# Substitutions in a minibinder for a Roadblock/LAMTOR2 domain protein

The target is a Roadblock/LAMTOR2 domain-containing protein from Chroococcales.

Target sequence: MPDENSFEELINELKLRNIKHNSQDIIAITQLDNGRIIFLEIGNSSSGLEHILNKHGEDFQRRGIAINNIIDFLMKAITMGQLIGTQGTSRSIYKVDYQGEIQYISIDIGSNGYVVSANLTPRKLIQRFLGEDLDEKKN

Starting binder sequence: MRRRSRESFEGINSEELREFYIRVFGEEAWRRFRRGGGRAVFEELQALTDEDAEEFLRLFIEARREYRRRLR

Predicted complex (target, then binder):
């Protein structure tokens, strides 16, 4: 995550770009190599961190992503992950090495850079994009 | 009430959240947290055990939801 000065600079950049946001609610913000700014807000029941936790928090925990690491995991996937596919217009699937384990995460990012939702990618969908077969060795 | 980009969570006030935070980090840390905004949420989560992080998020999100209701 950027330091305090970079954090404030990126929030100011959202203002300069006339991007709708709630500055005090921004938990994490980053700028990609192509100049796009991606930001995660605390949000509400429909979007942002609150939505992600309500809908998918237990699945993150079950699949090995601790609650205290979810924000870090999301931002590392966005900044360092390999884009392996998209679903629809805004949902990107990332492959990321997180703390020594390969993880696959689907992240729905609005055109303005707002992180709408995120969930660990279902195994069947991973197979479709990578050609991996969970039944490679039958019996 | 409006906040600028450097504004804080000073309007968010929940006794349950405050008591949790003071127990875990101390009273001075609570005051700093309220001034830190969303970035402080991320940094505090990184410092907590998984169980404490889950409790913190529950308390924080609920306190923030109530604060937003009062502003409307």
């Amino acid at each position: 995550m950027p330091d305090e000065n970079s954090f404030e600079e990126l929030i100011n950049e959202l203002k300069l770009r006339n991007i709708k946001h709630n500055s005090q609610d921004i938990i994490a913000i980053t700028q990609l190599d192509n100049g796009r700014i991606i930001f995660l807000e605390i949000g509400n029941s429909s979007s942002g961190l609150e939505h992600i936790l309500n809908k998918h928090g237990e699945d993150f925990q079950r699949r090995g992503i601790a609650i205290n690491n979810i924000i870090d995991f999301l931002m590392k996937a966005i900044t360092m992950g390999q884009l392996i596919g998209t679903q629809g217009t805004s949902r990107s699937i990332y492959k990321v090495d997180y703390q020594g384990e390969i993880q696959y995460i689907s992240i729905d990012i609005g055109s303005n850079g707002y992180v709408v939702s995120a969930n660990l990618t279902p195994r069947k969908l991973i197979q479709r994009f990578l050609g991996e077969d969970l039944d490679e060795k039958k019996n | 009430m409006r906040r600028r980009s450097r504004e804080s969570f000073e309007g968010i006030n929940s006794e349950e959240l405050r008591e949790f935070y003071i127990r875990v980090f101390g009273e001075e840390a609570w005051r700093r947290f309220r001034r830190g905004g969303g970035r402080a949420v991320f940094e505090e989560l990184q410092a907590l055990t998984d169980e404490d992080a889950e409790e913190f998020l529950r308390l924080f999100i609920e306190a923030r939801r109530e604060y937003r209701r009062r502003l409307r």

All structures and effects here come from computational prediction and assessment of the interface, not from measurement.

## 1. E7H

What happens when histidine replaces Glu7 in a binder loop?

Prediction: E7H is predicted to be neutral. Either residue only grazes target Gln24, which may be why the charge matters little. Binder Arg39 also stops packing against target Asp3, at no evident cost. The parent sequence, meaning the best design so far, stays the same.

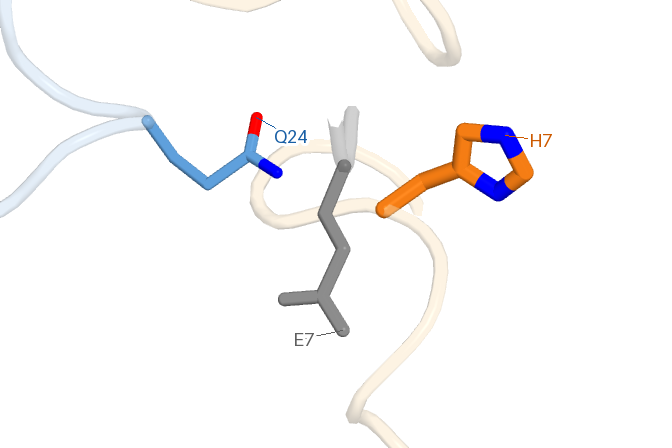
E7H beside target Gln24, with the old side chain in gray, the new one in orange and the target in blue. The close-ups each come from a single predicted structure, whose polar contacts are dashed; the text follows the consensus of the predictions, so the two can differ.

## 2. I61V

How does the binder fare with valine in place of Ile61 in helix 4?

Prediction: I61V is predicted to impair binding and is dropped. Ile61 rests against target Glu50, whereas the valine candidate cannot be placed reliably on the target. Valine is one carbon smaller, so it may lack the reach to pack there.

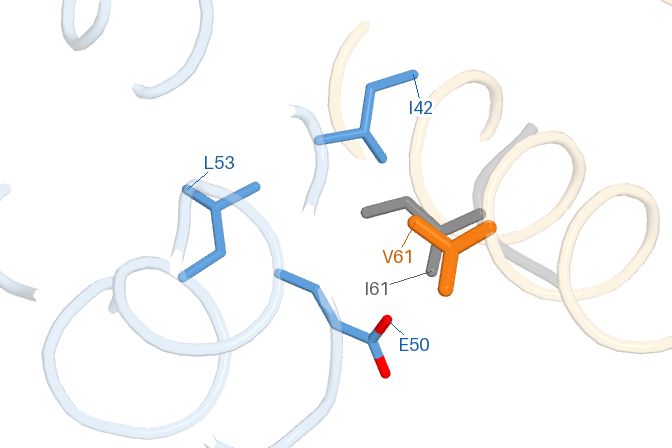
I61V with target Ile42, Glu50 and Leu53.

## 3. D50P

What does proline do in place of Asp50, at the start of binder helix 4?

Prediction: The predicted effect is positive, and D50P enters the parent sequence. Asp50 lies against target Ala66 and hydrogen-bonds to the backbone of target Ile67. Proline gives up that bond but packs against target Ala66 and Asn68, while binder Leu57 gains contact with target Ile67. Proline often suits the first turn of a helix, and its rigid ring may steady this edge of the interface.

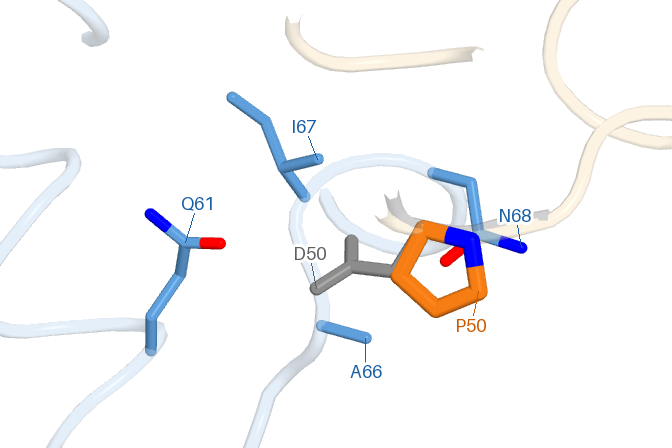
D50P with target Gln61, Ala66, Ile67 and Asn68.

## 4. A53R

What follows when Ala53, one turn along the same helix, becomes arginine?

Prediction: A53R is predicted to be strongly deleterious and is not kept. The alanine methyl group sits against target Asn68, and with arginine the model finds no dependable binding arrangement. A long, charged side chain probably does not fit where the chains approach so closely.

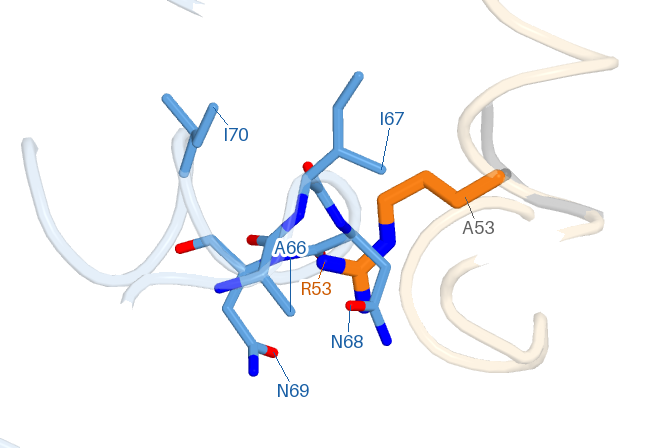
A53R laid onto the parent's pose, with target Ala66, Ile67, Asn68, Asn69 and Ile70.

## 5. T49S

Does it matter whether binder loop position 49 holds threonine or serine?

Prediction: T49S performs about like the parent sequence in silico, so Thr49 stays. Each residue makes only glancing contact with target Asn68, suggesting that threonine's extra methyl group contributes little.

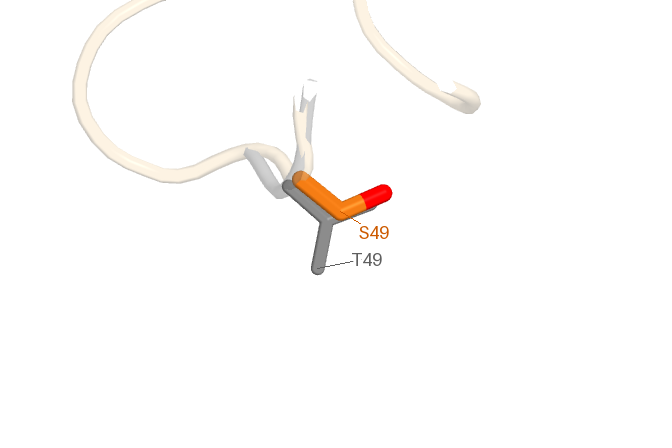
T49S, with no target residue close enough to be drawn.

## 6. R65H

What is the effect of exchanging Arg65 in binder helix 4 for histidine?

Prediction: The predicted effect is neutral, and Arg65 is retained. Its salt bridge to target Glu50 becomes a hydrogen bond from histidine. A polar partner for that carboxylate may be enough at this position, even without a full positive charge.

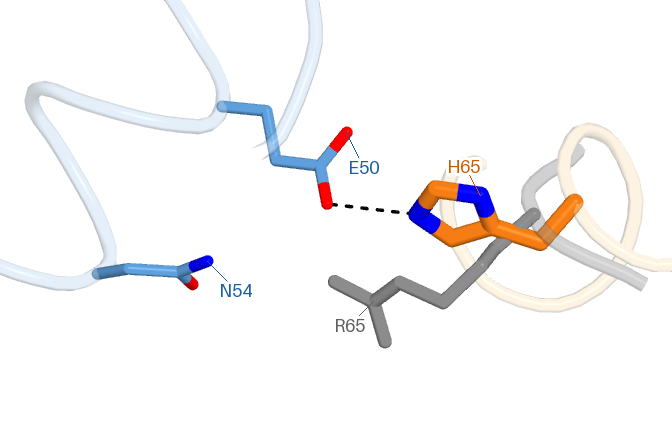
R65H with target Glu50 and Asn54.

## 7. E7D and R64A

How does a candidate fare with aspartate at loop position 7 and alanine at position 64 in helix 4?

Prediction: It underperforms severely in silico, and neither substitution is kept. In the parent, binder Glu7 only brushes target Gln24, while binder Arg64 forms a salt bridge with target Asp25 and packs against target Ile42. The candidate has no convincing bound position. Losing arginine is the likelier cause, though the paired change cannot establish that.

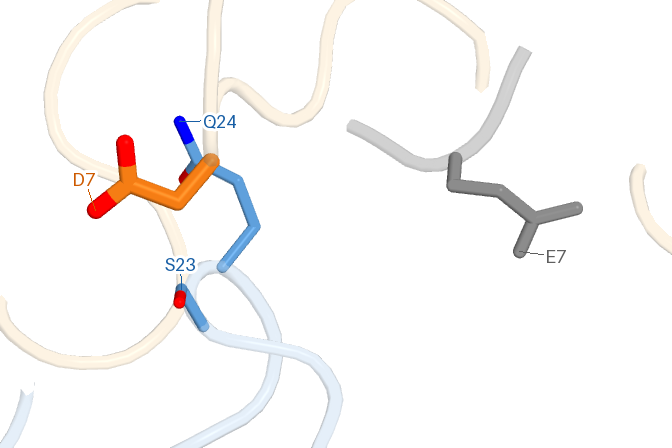
E7D laid onto the parent's pose, with target Ser23 and Gln24.

## 8. E54D and R64E

What if Glu54 becomes aspartate and Arg64 becomes glutamate, both in binder helix 4?

Prediction: The pair is predicted to impair binding greatly and is discarded. Glu54 normally touches target Ile67, and Arg64 engages target Asp25 and Ile42, but this candidate's placement is uncertain. Glutamate at 64 could repel Asp25, and the shorter aspartate at 54 could lose its packing. Their shares cannot be separated.

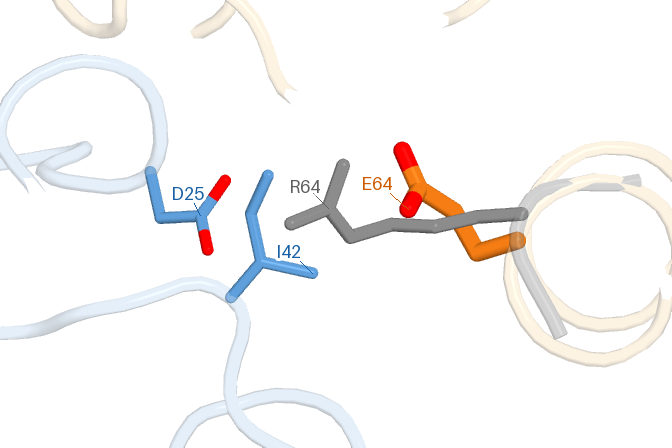
R64E laid onto the parent's pose, with target Asp25 and Ile42.

## 9. Q46Y

What does tyrosine do in place of Gln46 in binder helix 3?

Prediction: The predicted effect is negative, so Gln46 stays. Glutamine lightly touches target Asn68, Asn69 and Asp72, whereas tyrosine packs against Asp72. Closer contact need not help: a bulky ring may suit this polar patch less well than a flexible amide.

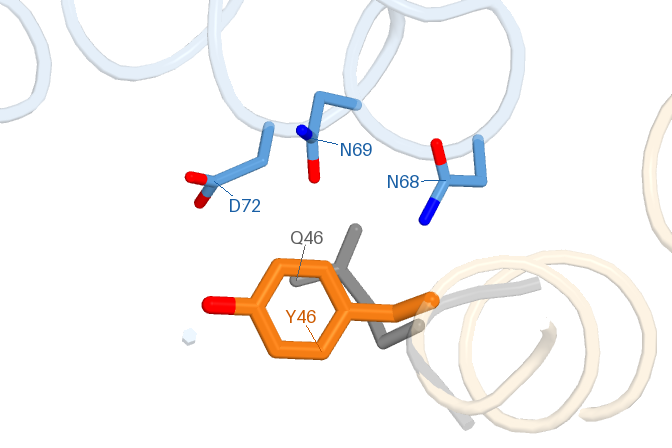
Q46Y with target Asn68, Asn69 and Asp72.

## 10. Q46E

And how does glutamate do at the same position?

Prediction: Q46E is predicted to be deleterious and is set aside. It keeps roughly the shape of glutamine but puts a negative charge close to target Asp72, making repulsion a plausible cause. Of the residues compared here, the neutral amide fares best.

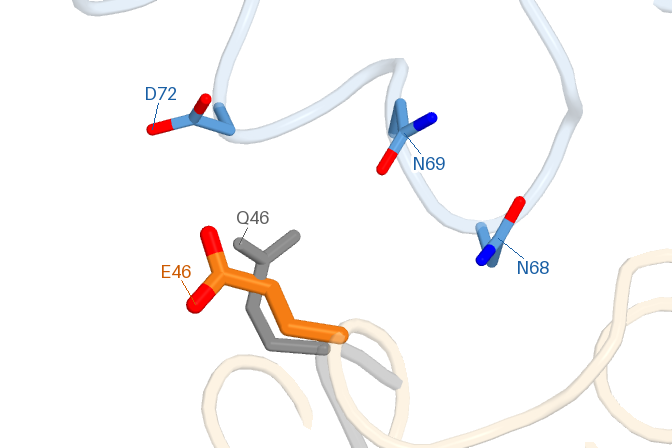
Q46E with target Asn68, Asn69 and Asp72.

## 11. L45S and F60S

What happens when serines replace binder Leu45 in helix 3 and Phe60 in helix 4?

Prediction: The predicted effect is strongly negative, and the parent sequence stands. Leu45 packs against target Ile71 and Phe60 against target Ile42. With the serines, no well-defined complex emerges. Small polar groups probably cannot cover these hydrophobic residues and may also loosen the binder's own fold, but neither substitution is tested alone.

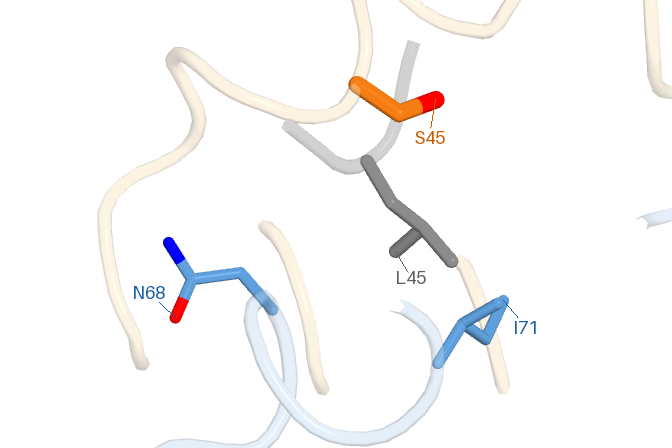
L45S laid onto the parent's pose, with target Asn68 and Ile71.

## 12. F9Q and A53H

How does the binder respond to glutamine at loop position 9 together with histidine at position 53 in helix 4?

Prediction: This candidate underperforms by a wide margin in silico and is dropped. In the parent, binder Phe9 lies against target Ile42 and binder Ala53 against target Asn68. The candidate does not settle into a trustworthy pose. Crowding at 53 would agree with A53R, although losing the Phe9 ring may also contribute.

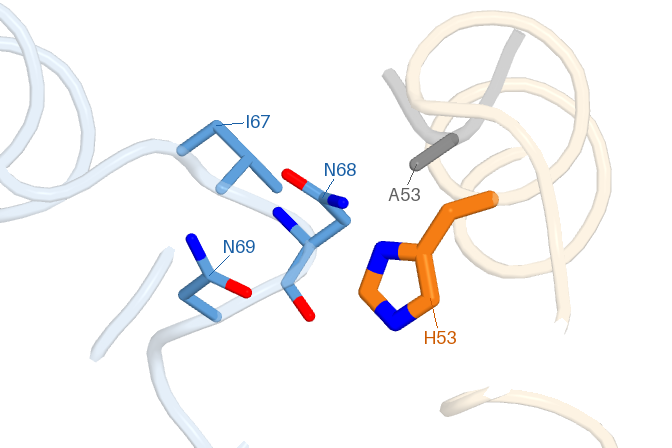
A53H with target Ile67, Asn68 and Asn69.

## 13. F9Y

What comes of adding a hydroxyl to binder Phe9, making it tyrosine?

Prediction: F9Y is predicted to leave binding about the same and is not adopted. The ring trades its contact with target Ile42 for packing against target Gln24 and a hydrogen bond to target Asp25. Binder Arg39 also loses its packing against target Asp3. The gains and losses appear to cancel.

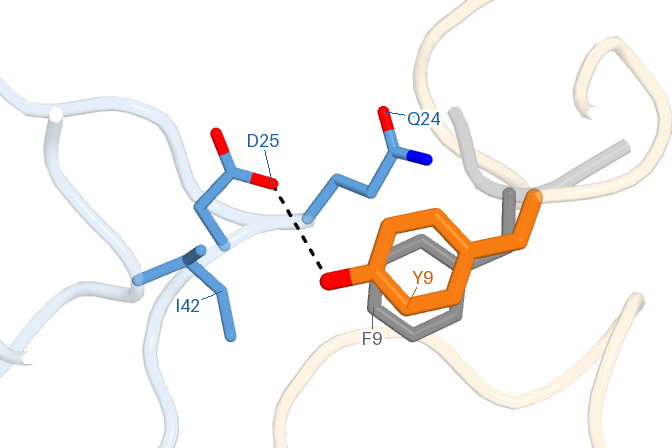
F9Y with target Gln24, Asp25 and Ile42.

## 14. A53M

How does flexible, uncharged methionine fare in place of binder Ala53?

Prediction: A53M is predicted to impair binding severely, so alanine remains. Its contact with target Asn68 gives way to a complex that cannot be modelled with confidence. Arginine, methionine and histidine (the last in a pair) differ in chemistry yet fare alike, which points to size as the problem.

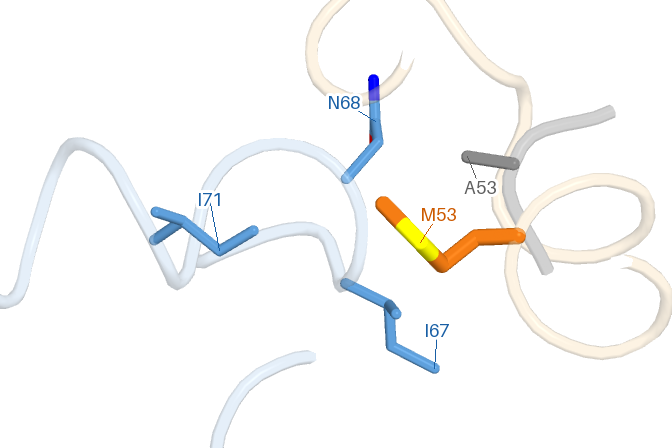
A53M with target Ile67, Asn68 and Ile71.

## 15. F42Y and I61L

What results from combining tyrosine at position 42 in binder helix 3 with leucine at position 61 in helix 4?

Prediction: The pair is predicted to be beneficial, and both substitutions join the parent sequence. Like Phe42, Tyr42 packs against target Met1, Ile27 and Ile71, but it also hydrogen-bonds to target Asp72, which phenylalanine only touches. Leu61 keeps isoleucine's contact with target Glu50. Elsewhere, binder Arg64 gains a salt bridge to Glu50, and binder Leu45 loses its packing against Ile71.

Tyrosine seems well matched to a hydrophobic patch with an acidic rim. However, leucine could be helping around Glu50, so the credit belongs to the pair.

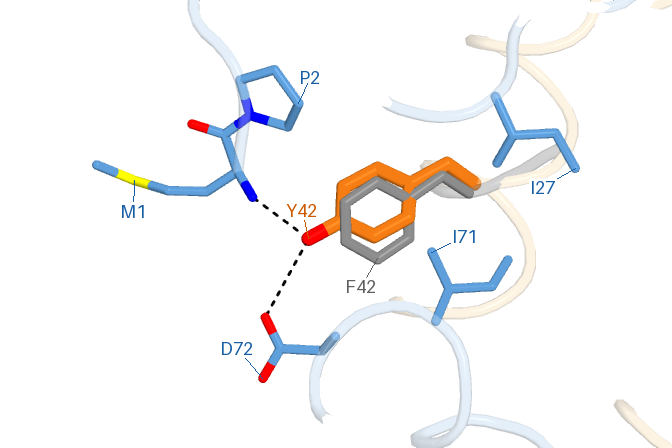
F42Y with target Met1, Pro2, Ile27, Ile71 and Asp72.

## 16. I22V

What happens when Ile22 in binder helix 1 is shortened to valine?

Prediction: I22V is predicted to be neutral, and the parent sequence keeps Ile22. Neither residue makes lasting contact with the target, and the binder appears to tolerate this small change.

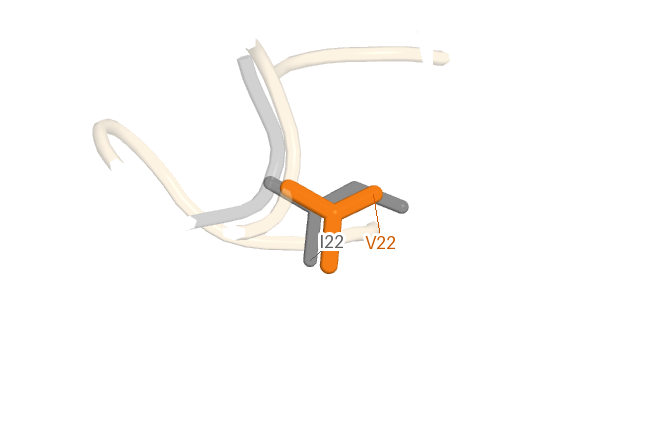
I22V, with no target residue near enough to be shown.

## 17. E44A

What is the effect of replacing Glu44 in binder helix 3 with alanine?

Prediction: E44A is predicted to improve binding greatly and is carried forward. Neither glutamate nor alanine touches the target consistently, so direct contacts do not explain the result. Nearby, binder Val41 gains packing against target Ile27, while binder Arg39 loses a backbone-to-backbone hydrogen bond with target Ile26. Alanine may stabilize the helix, or removing a negative charge may ease the approach to an acidic surface.

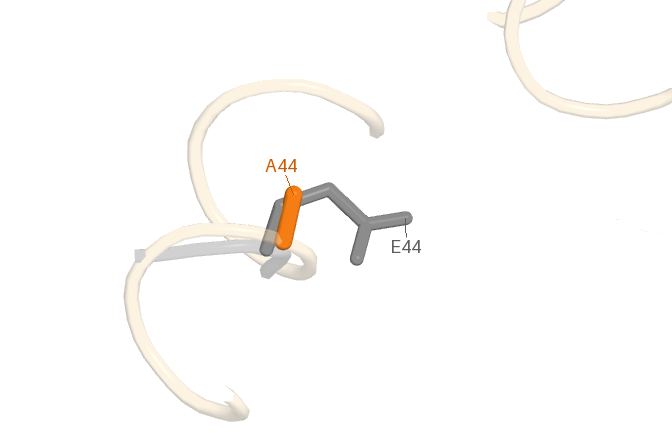
E44A, with no target residue close enough to be drawn.

## What this target wants from a binder

The best design overall carries D50P, F42Y, I61L and E44A, and it far outperforms the starting sequence in silico.

Final binder sequence: MRRRSRESFEGINSEELREFYIRVFGEEAWRRFRRGGGRAVYEALQALTPEDAEEFLRLFLEARREYRRRLR

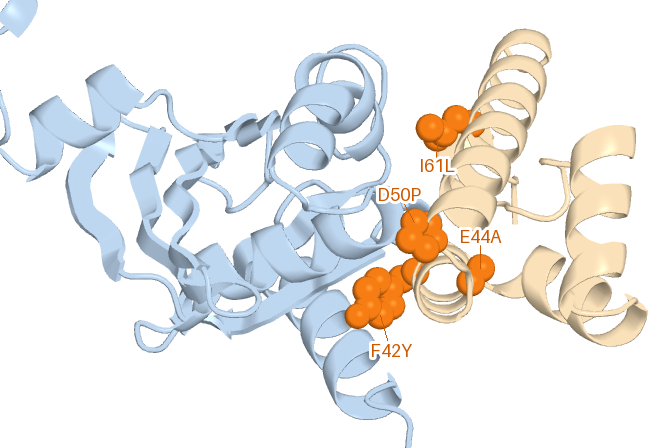
The final complex, with the target in pale blue, the binder in pale orange and the side chains that differ from the start as orange spheres.

Binder helices 3 and 4 carry most of this confidently predicted interface. On helix 3, the predictions favor Tyr42, tested together with Leu61. Its ring covers target Ile27 and Ile71, and both it and the neutral Gln46 hydrogen-bond to target Asp72. Binder Val41 adds packing against Ile27, and alanine is preferred to glutamate at 44. Binder Arg39 lies against target Glu4 and Phe7 and bonds to the backbone of target Asp3. The binder's own backbone also contributes, with hydrogen bonds from Gly38 to target Gln24 and from Leu45 and loop residue Leu48 to target Asn68.

On helix 4, the predictions favor proline at 50 against target Ala66 and a small alanine at 53 against target Asn68, followed by Glu54 against target Ile67. Sizeable hydrophobic side chains come next: Leu57 meets target Leu53 and Ile67, Phe60 meets target Ile42, and Leu61 meets target Glu50. Binder Arg64 bridges the acidic target residues Asp25 and Glu50, and either arginine or histidine serves as a partner for Glu50 at position 65.

The predictions argue against bulk at binder position 53, valine at 61, and tyrosine or glutamate at 46. On the less direct evidence of paired substitutions, they also disfavor removing or reversing the charge at 64 and replacing Leu45 and Phe60 with small polar residues.